Substitutions in a nanobody against prefoldin subunit 4

The target is prefoldin subunit 4 from Lachancea, possibly just one domain of it.

Target sequence: MDLLPEGKKNTVQVLYEDQQKINEFSKLIMRKDAINQELAHYKQEKGYLDDVSLEIELIDEDEQIQYRIGEAFVFMKQSEVVEQLEKDAEALDQKIEELEDADSEISSRTSELKTVLYAKFGDNINLER

Starting nanobody, numbered sequentially rather than by an antibody scheme: QVQLVESGGGLAQAGGSLRLSCAASGRTLLISTMAWFRQPPGKEREFVAAGRWYSGKTYYADSVKGRFTISRDNAKNTVYLQMNSLKPEDTAVYYCAAARFPSGTDPEDYYYWGQGTQVTVSS

Co-folded model of the target and the binder:
Amino acid sequence: MDLLPEGKKNTVQVLYEDQQKINEFSKLIMRKDAINQELAHYKQEKGYLDDVSLEIELIDEDEQIQYRIGEAFVFMKQSEVVEQLEKDAEALDQKIEELEDADSEISSRTSELKTVLYAKFGDNINLER
Amino acid sequence: QVQLVESGGGLAQAGGSLRLSCAASGRTLLISTMAWFRQPPGKEREFVAAGRWYSGKTYYADSVKGRFTISRDNAKNTVYLQMNSLKPEDTAVYYCAAARFPSGTDPEDYYYWGQGTQVTVSS
Repeated sequence: MDLLPEGKKNTVQVLYEDQQKINEFSKLIMRKDAINQELAHYKQEKGYLDDVSLEIELIDEDEQIQYRIGEAFVFMKQSEVVEQLEKDAEALDQKIEELEDADSEISSRTSELKTVLYAKFGDNINLER
Repeated sequence: QVQLVESGGGLAQAGGSLRLSCAASGRTLLISTMAWFRQPPGKEREFVAAGRWYSGKTYYADSVKGRFTISRDNAKNTVYLQMNSLKPEDTAVYYCAAARFPSGTDPEDYYYWGQGTQVTVSS
């Protein structure tokens, strides 16, 4: 008998292994969205630092400035504020870079999962958002 | 607001070395990335190397990996490209570029560009 209900079912049916890949893809997409939200936040913070640096550069290096560090304001010379701006920028750049690296790794893995799942299911699955 | 001036280009023999410099001036506070791009004769501009200012991470095009080194001198706001084991295909106009965000290989991410310096590598 050359009827292959099993072959047809295996070609079309969702196996446990396939469900694991679909679940992984969904989790990675949620994480990617959270990362992009965080990236937008840190990039906005970096833009604020750029704006502040423009104002600070106009002030004489010996002048006292009230500058925010964390939750506190501190009186500092302009030259010391510039040093603090560089430290704050370094921390933000490190955060942005970590998130960009994580996003890139997720993009690679989701691309792999798309390839495998579309090869098996064709038009029977939609992984596009 | 940021001026970039390249120097150090010229004629080199295959297998030789050159060192390019890019001096940044003006409002250089918070520059995050400096990079080198090149435009070979008759081709589009292509990525060569980038250095992230604060993390120190470096990125290279596959064609130059192991031969070229990007570095910088914080005191001078200068970035360098040490080019070793030069090949005729390295012949190009080399451009310095800068961005205020951690940037990669896409030239559209860079707002500040130098005038370019010619590098010619003869066989």

All structures and binding effects here are computed, not measured.

Mutant 1. In the P102->F variant, predicted recognition of the target is far poorer. The binder's P102, in CDR3, rests against target D93 and I96, and with phenylalanine there the complex cannot be modelled reliably. Proline is compact and restrains the backbone, so a large aromatic ring may both crowd the target helix and loosen the loop.

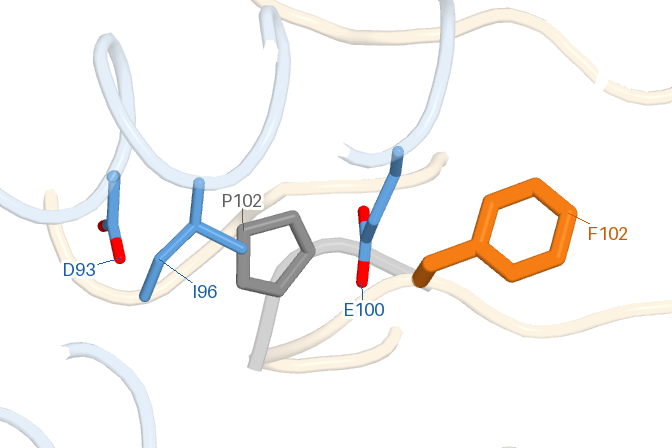
P102->F beside target D93, I96 and E100, with the old side chain in gray, the new one in orange and target residues in blue. These views use one predicted model apiece and draw its polar contacts as dashes; the description keeps to bonds found in a majority of the models.

Mutant 2. The predicted outcome for L29->I + Y54->W, compared with the parent sequence, is a loss. The binder's L29 (CDR1) lies against target S53, E57 and E86, and its Y54 (CDR2) against A89, E90 and D93. Isoleucine branches closer to the backbone and tryptophan adds bulk, so either could spoil the fit. With no dependable pose, I can't separate them.

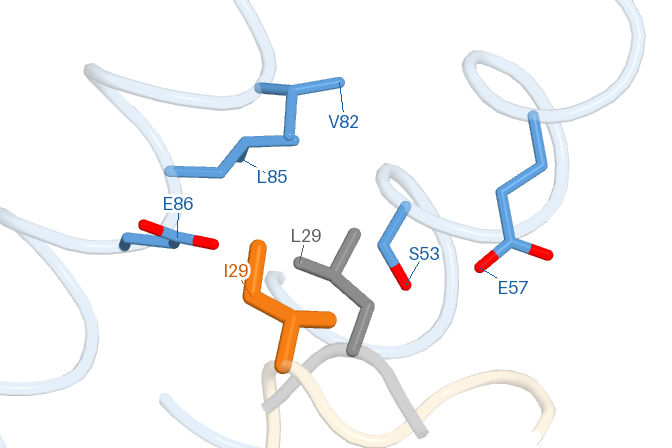
L29->I with target S53, E57, V82, L85 and E86.

Mutant 3. With R100->K + P102->H, the modelled interaction is severely undermined. In the parent sequence, R100 of CDR3 makes a backbone hydrogen bond to target K46, which lysine could in principle preserve. The mutant's placement is uncertain, so its contacts are no guide. Mutant 1 makes me suspect the lost proline, but this pair doesn't prove it.

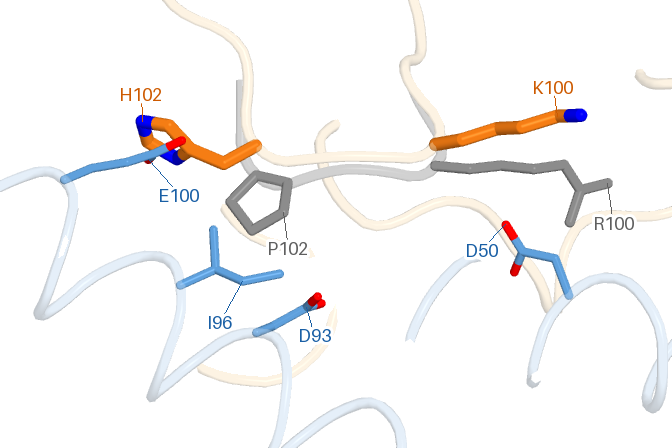
R100->K + P102->H laid onto the parent pose, with target D50, D93, I96 and E100.

Mutant 4. The P102->K variant is predicted to recognize the target much less well. Lysine might seem suited to the acidic target D93, yet proline's contacts with D93 and I96 give way to no trustworthy arrangement. Shape or loop rigidity probably matters more here than charge.

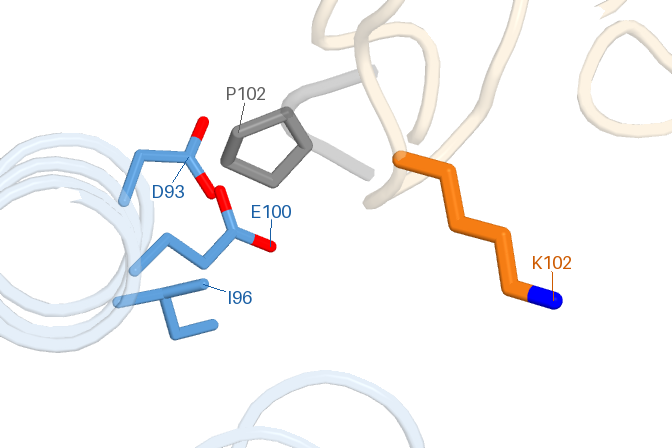
P102->K laid onto the parent pose, with target D93, I96 and E100.

Mutant 5. For R27->A, the computed outcome against the parent sequence is a wash. The binder's R27, in CDR1, leans on target L54 and forms a salt bridge with E57. Alanine only grazes them, while the binder's L30 picks up a contact with L54. The salt bridge appears dispensable, perhaps because exposed ion pairs gain little over their interactions with water. The starting design remains the parent sequence.

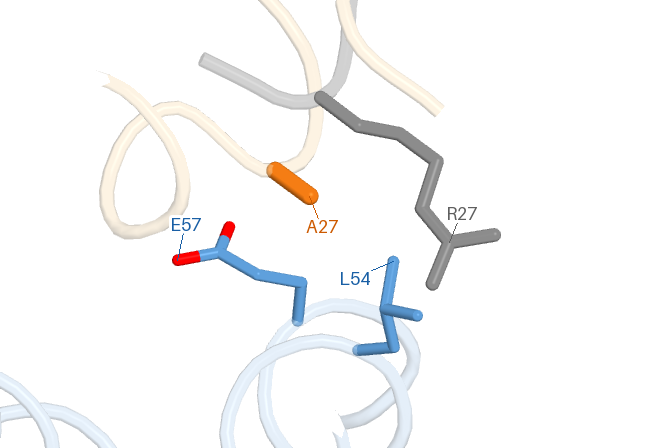
R27->A with target L54 and E57.

Mutant 6. L29->E + Y54->K greatly weakens the predicted interaction. The parent's leucine and tyrosine both pack against the target, whereas the mutant has no credible docking position. Glutamate at 29 would bring negative charge near target E57 and E86, a plausible problem. Lysine at 54 would face acidic residues, but its own effect can't be read from this pair.

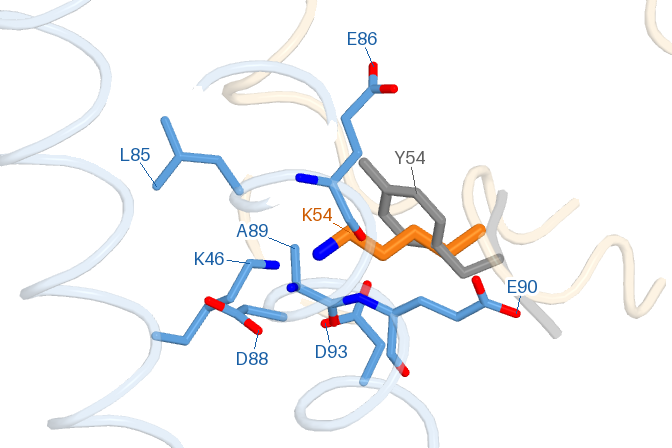
Y54->K laid onto the parent pose, with target K46, L85, E86, D88, A89, E90 and D93.

Mutant 7. In the R27->M + Y54->R variant, predicted recognition is better, and this becomes the parent sequence. The binder's M27 lies against target E57, giving up arginine's salt bridge and its contact with L54. R54 keeps tyrosine's packing against target A89, E90 and D93 and adds salt bridges to E86 and D93, although it comes close to the positively charged K46. A long, cationic side chain makes sense on this acidic patch, but the gain belongs to the two substitutions together.

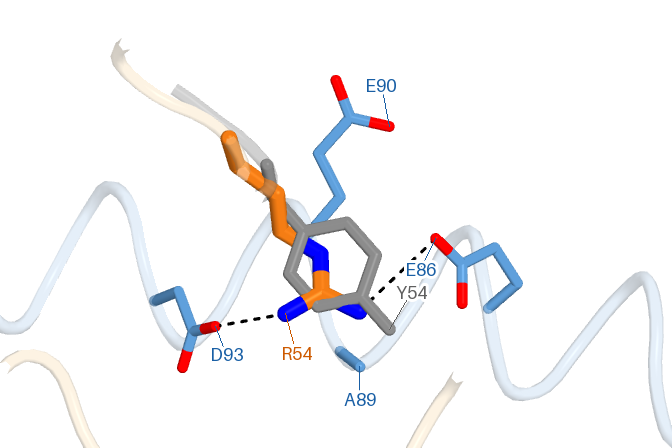
Y54->R with target E86, A89, E90 and D93.

Mutant 8. Relative to the new parent sequence, R52->Q is a predicted gain, and it is carried forward. In CDR2, R52 touches target E97 and forms salt bridges with E97 and E100. Glutamine retains only the packing against E97. The contacts don't explain the improvement. Possibly a shorter, neutral side chain is easier to accommodate near the binder's positively charged R54 and K57.

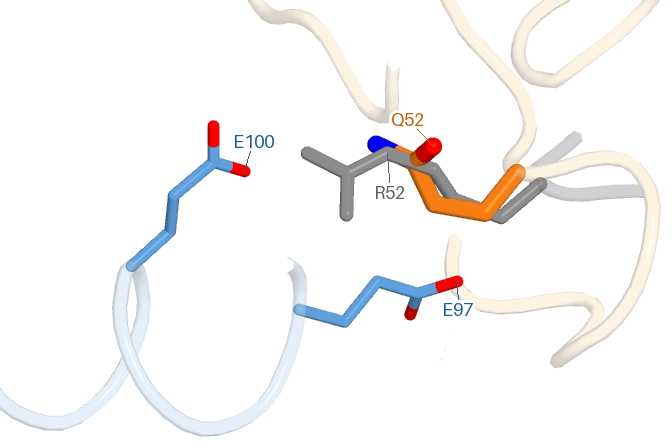
R52->Q with target E97 and E100.

Mutant 9. The reversion R54->Y badly undermines the modelled interaction. In the current parent, R54 covers target A89, E90 and D93 and is salt-bridged to D93. Restoring tyrosine leaves the binding mode unresolved. This isolates the value of arginine at 54, at least with M27 and Q52 present. Tyrosine gave a workable pose in the starting design, so the positive charge may matter more now that the arginines at 27 and 52 are gone.

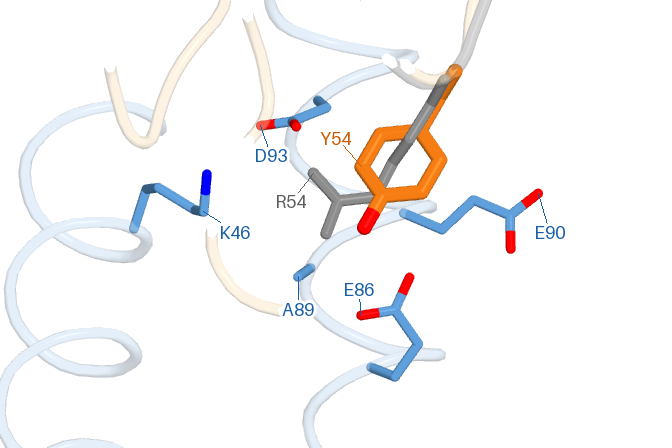
R54->Y laid onto the parent pose, with target K46, E86, A89, E90 and D93.

Mutant 10. The F101->L variant is predicted to recognize the target better, so leucine joins the parent sequence. Both side chains at this CDR3 position sit against target K43 and K46, whose long hydrocarbon stems offer a nonpolar surface. The partners are unchanged and don't account for the gain, though the smaller, more flexible leucine may fit them more comfortably.

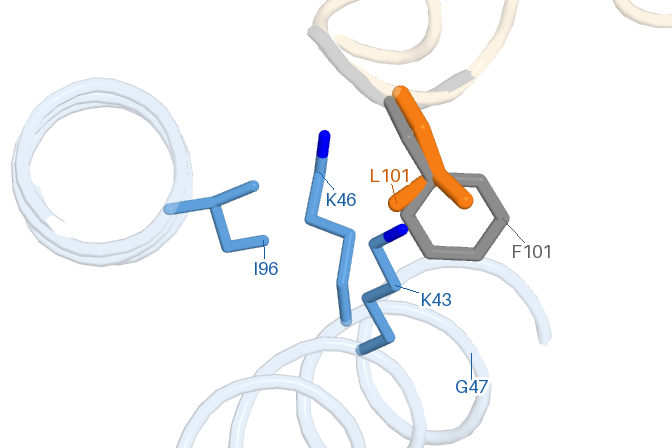
F101->L with target K43, K46, G47 and I96.

Mutant 11. Set against the parent sequence, L29->F is a large predicted loss. The binder's L29 now sits against target S53, L85 and E86. Phenylalanine keeps these and also reaches V82, and the binder's R100 gains a salt bridge to target D50. However, the binder's L30 loses target L54, and its R54 moves away from target A89 and K46. My reading is that the ring is too bulky and disturbs the packing elsewhere, despite its extra reach.

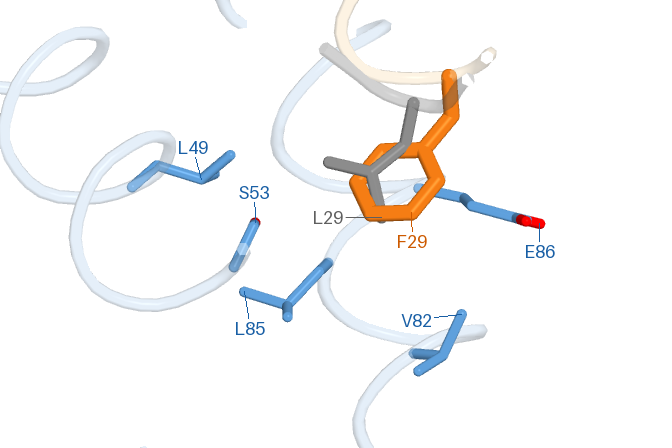
L29->F with target L49, S53, V82, L85 and E86.

Mutant 12. With S32->A + P102->G, the computed interaction suffers heavily. The binder's S32, in CDR1, hydrogen-bonds to target K46 and D93, while P102 lies against D93, I96 and E97. Alanine removes the hydroxyl, and glycine removes both a packing surface and a backbone restraint. Either could be responsible, and the model offers no reliable pose to decide between them.

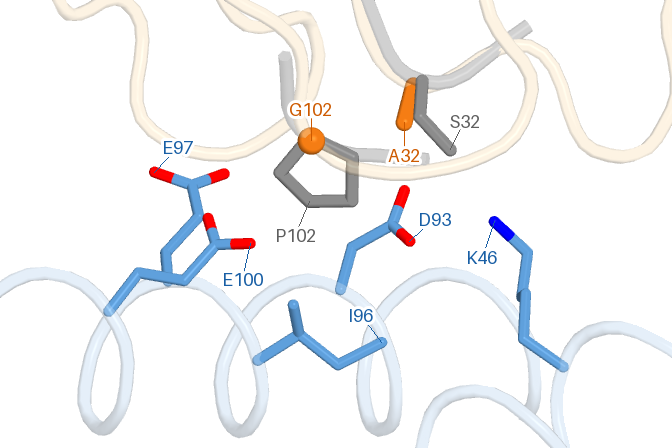
S32->A + P102->G laid onto the parent pose, with target K46, D93, I96, E97 and E100.

Mutant 13. In the S55->Y variant, predicted recognition is far poorer. The binder's S55, in CDR2, hydrogen-bonds to target E97, and with tyrosine the nanobody can't be placed with any certainty. Tyrosine also has a hydroxyl, but holds it much farther from the backbone. It probably can't reproduce that close bond, and its ring may crowd the helix.

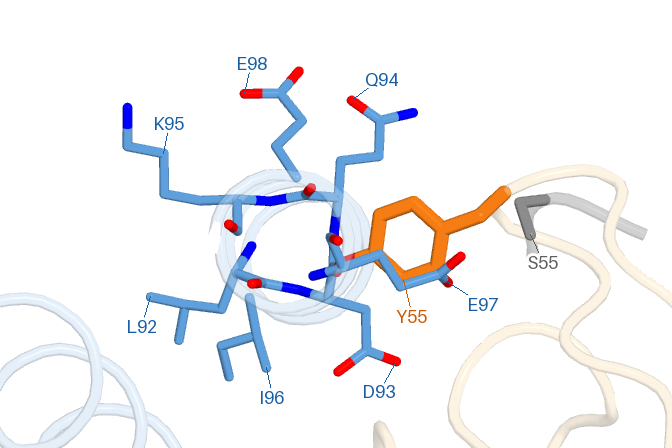
S55->Y laid onto the parent pose, with target L92, D93, Q94, K95, I96, E97 and E98.

Mutant 14. For L29->N, the predicted result relative to the parent sequence is a steep loss. Leucine's packing against target S53, L85 and E86 gives way to glancing contacts with S53, E57 and E86. The nanobody shifts, and its framework residue Q1 loses a backbone hydrogen bond to target E57. Asparagine is near leucine in size but polar, which suggests that the nonpolar contact with L85 helps hold CDR1 in place.

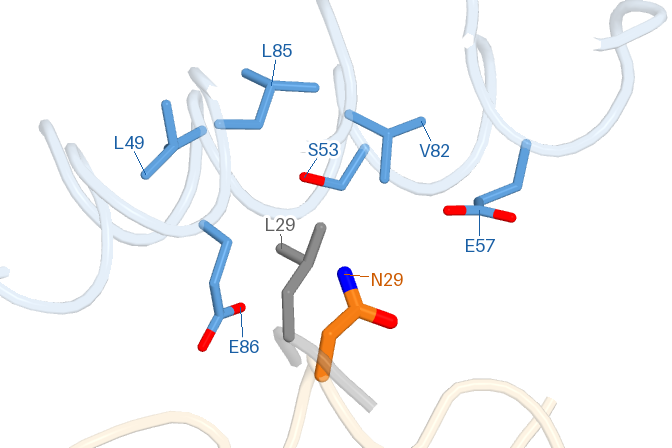
L29->N with target L49, S53, E57, V82, L85 and E86.

Mutant 15. L29->S weakens the predicted interaction, and the parent sequence stands. Serine loses target S53 and L85 and just brushes E86. The binder's Q1 again loses its bond to target E57, while its M27 gains a contact with L54. Serine is probably too small and polar to fill the site. Taken with phenylalanine and asparagine, this points to a need for both moderate size and nonpolar character.

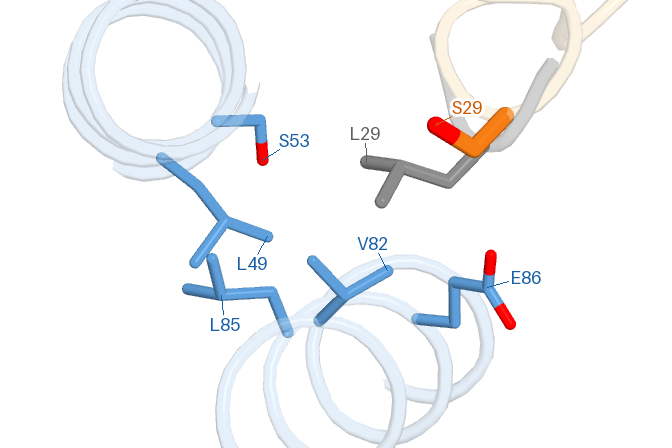
L29->S with target L49, S53, V82, L85 and E86.

The best design overall is mutant 10, which carries R27->M + R52->Q + Y54->R + F101->L. It is predicted to bind far better than the starting nanobody, and its interface is modelled with confidence.

Final sequence: QVQLVESGGGLAQAGGSLRLSCAASGMTLLISTMAWFRQPPGKEREFVAAGQWRSGKTYYADSVKGRFTISRDNAKNTVYLQMNSLKPEDTAVYYCAAARLPSGTDPEDYYYWGQGTQVTVSS

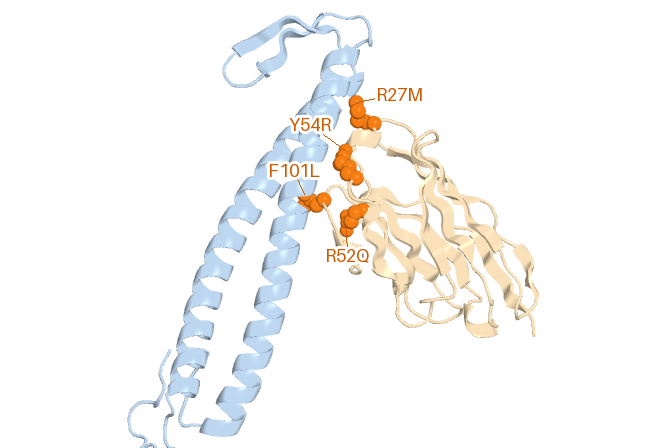
The whole final complex, with the target in pale blue, the binder in pale orange and side chains that differ from the start as orange spheres.

On this helical, largely acidic surface, the predictions favor a close fit with selective use of charge. In CDR1 they favor leucine at 29, against target S53, L85 and E86. L30 lies on target D50 and L54, and S32 bonds to K46 and D93, though neither was changed alone. Position 27 needs no positive charge.

In CDR2 they favor arginine at 54, packed along target A89 and E90 and paired with D93, and a small hydrogen-bonding serine at 55 and neutral glutamine at 52, both against E97. The binder's K57 also pairs with target D101, but was never varied. In CDR3 they favor leucine at 101, against target K43 and K46, and proline at 102, against D93, I96 and E97, while R100 supplies a backbone bond to K46.

The predictions argue against replacing P102, putting an aromatic ring at 29 or 55, making 29 polar, or returning 54 to tyrosine in this background. They also caution against valuing salt bridges for their own sake, since those from binder positions 27 and 52 can be given up at no predicted cost.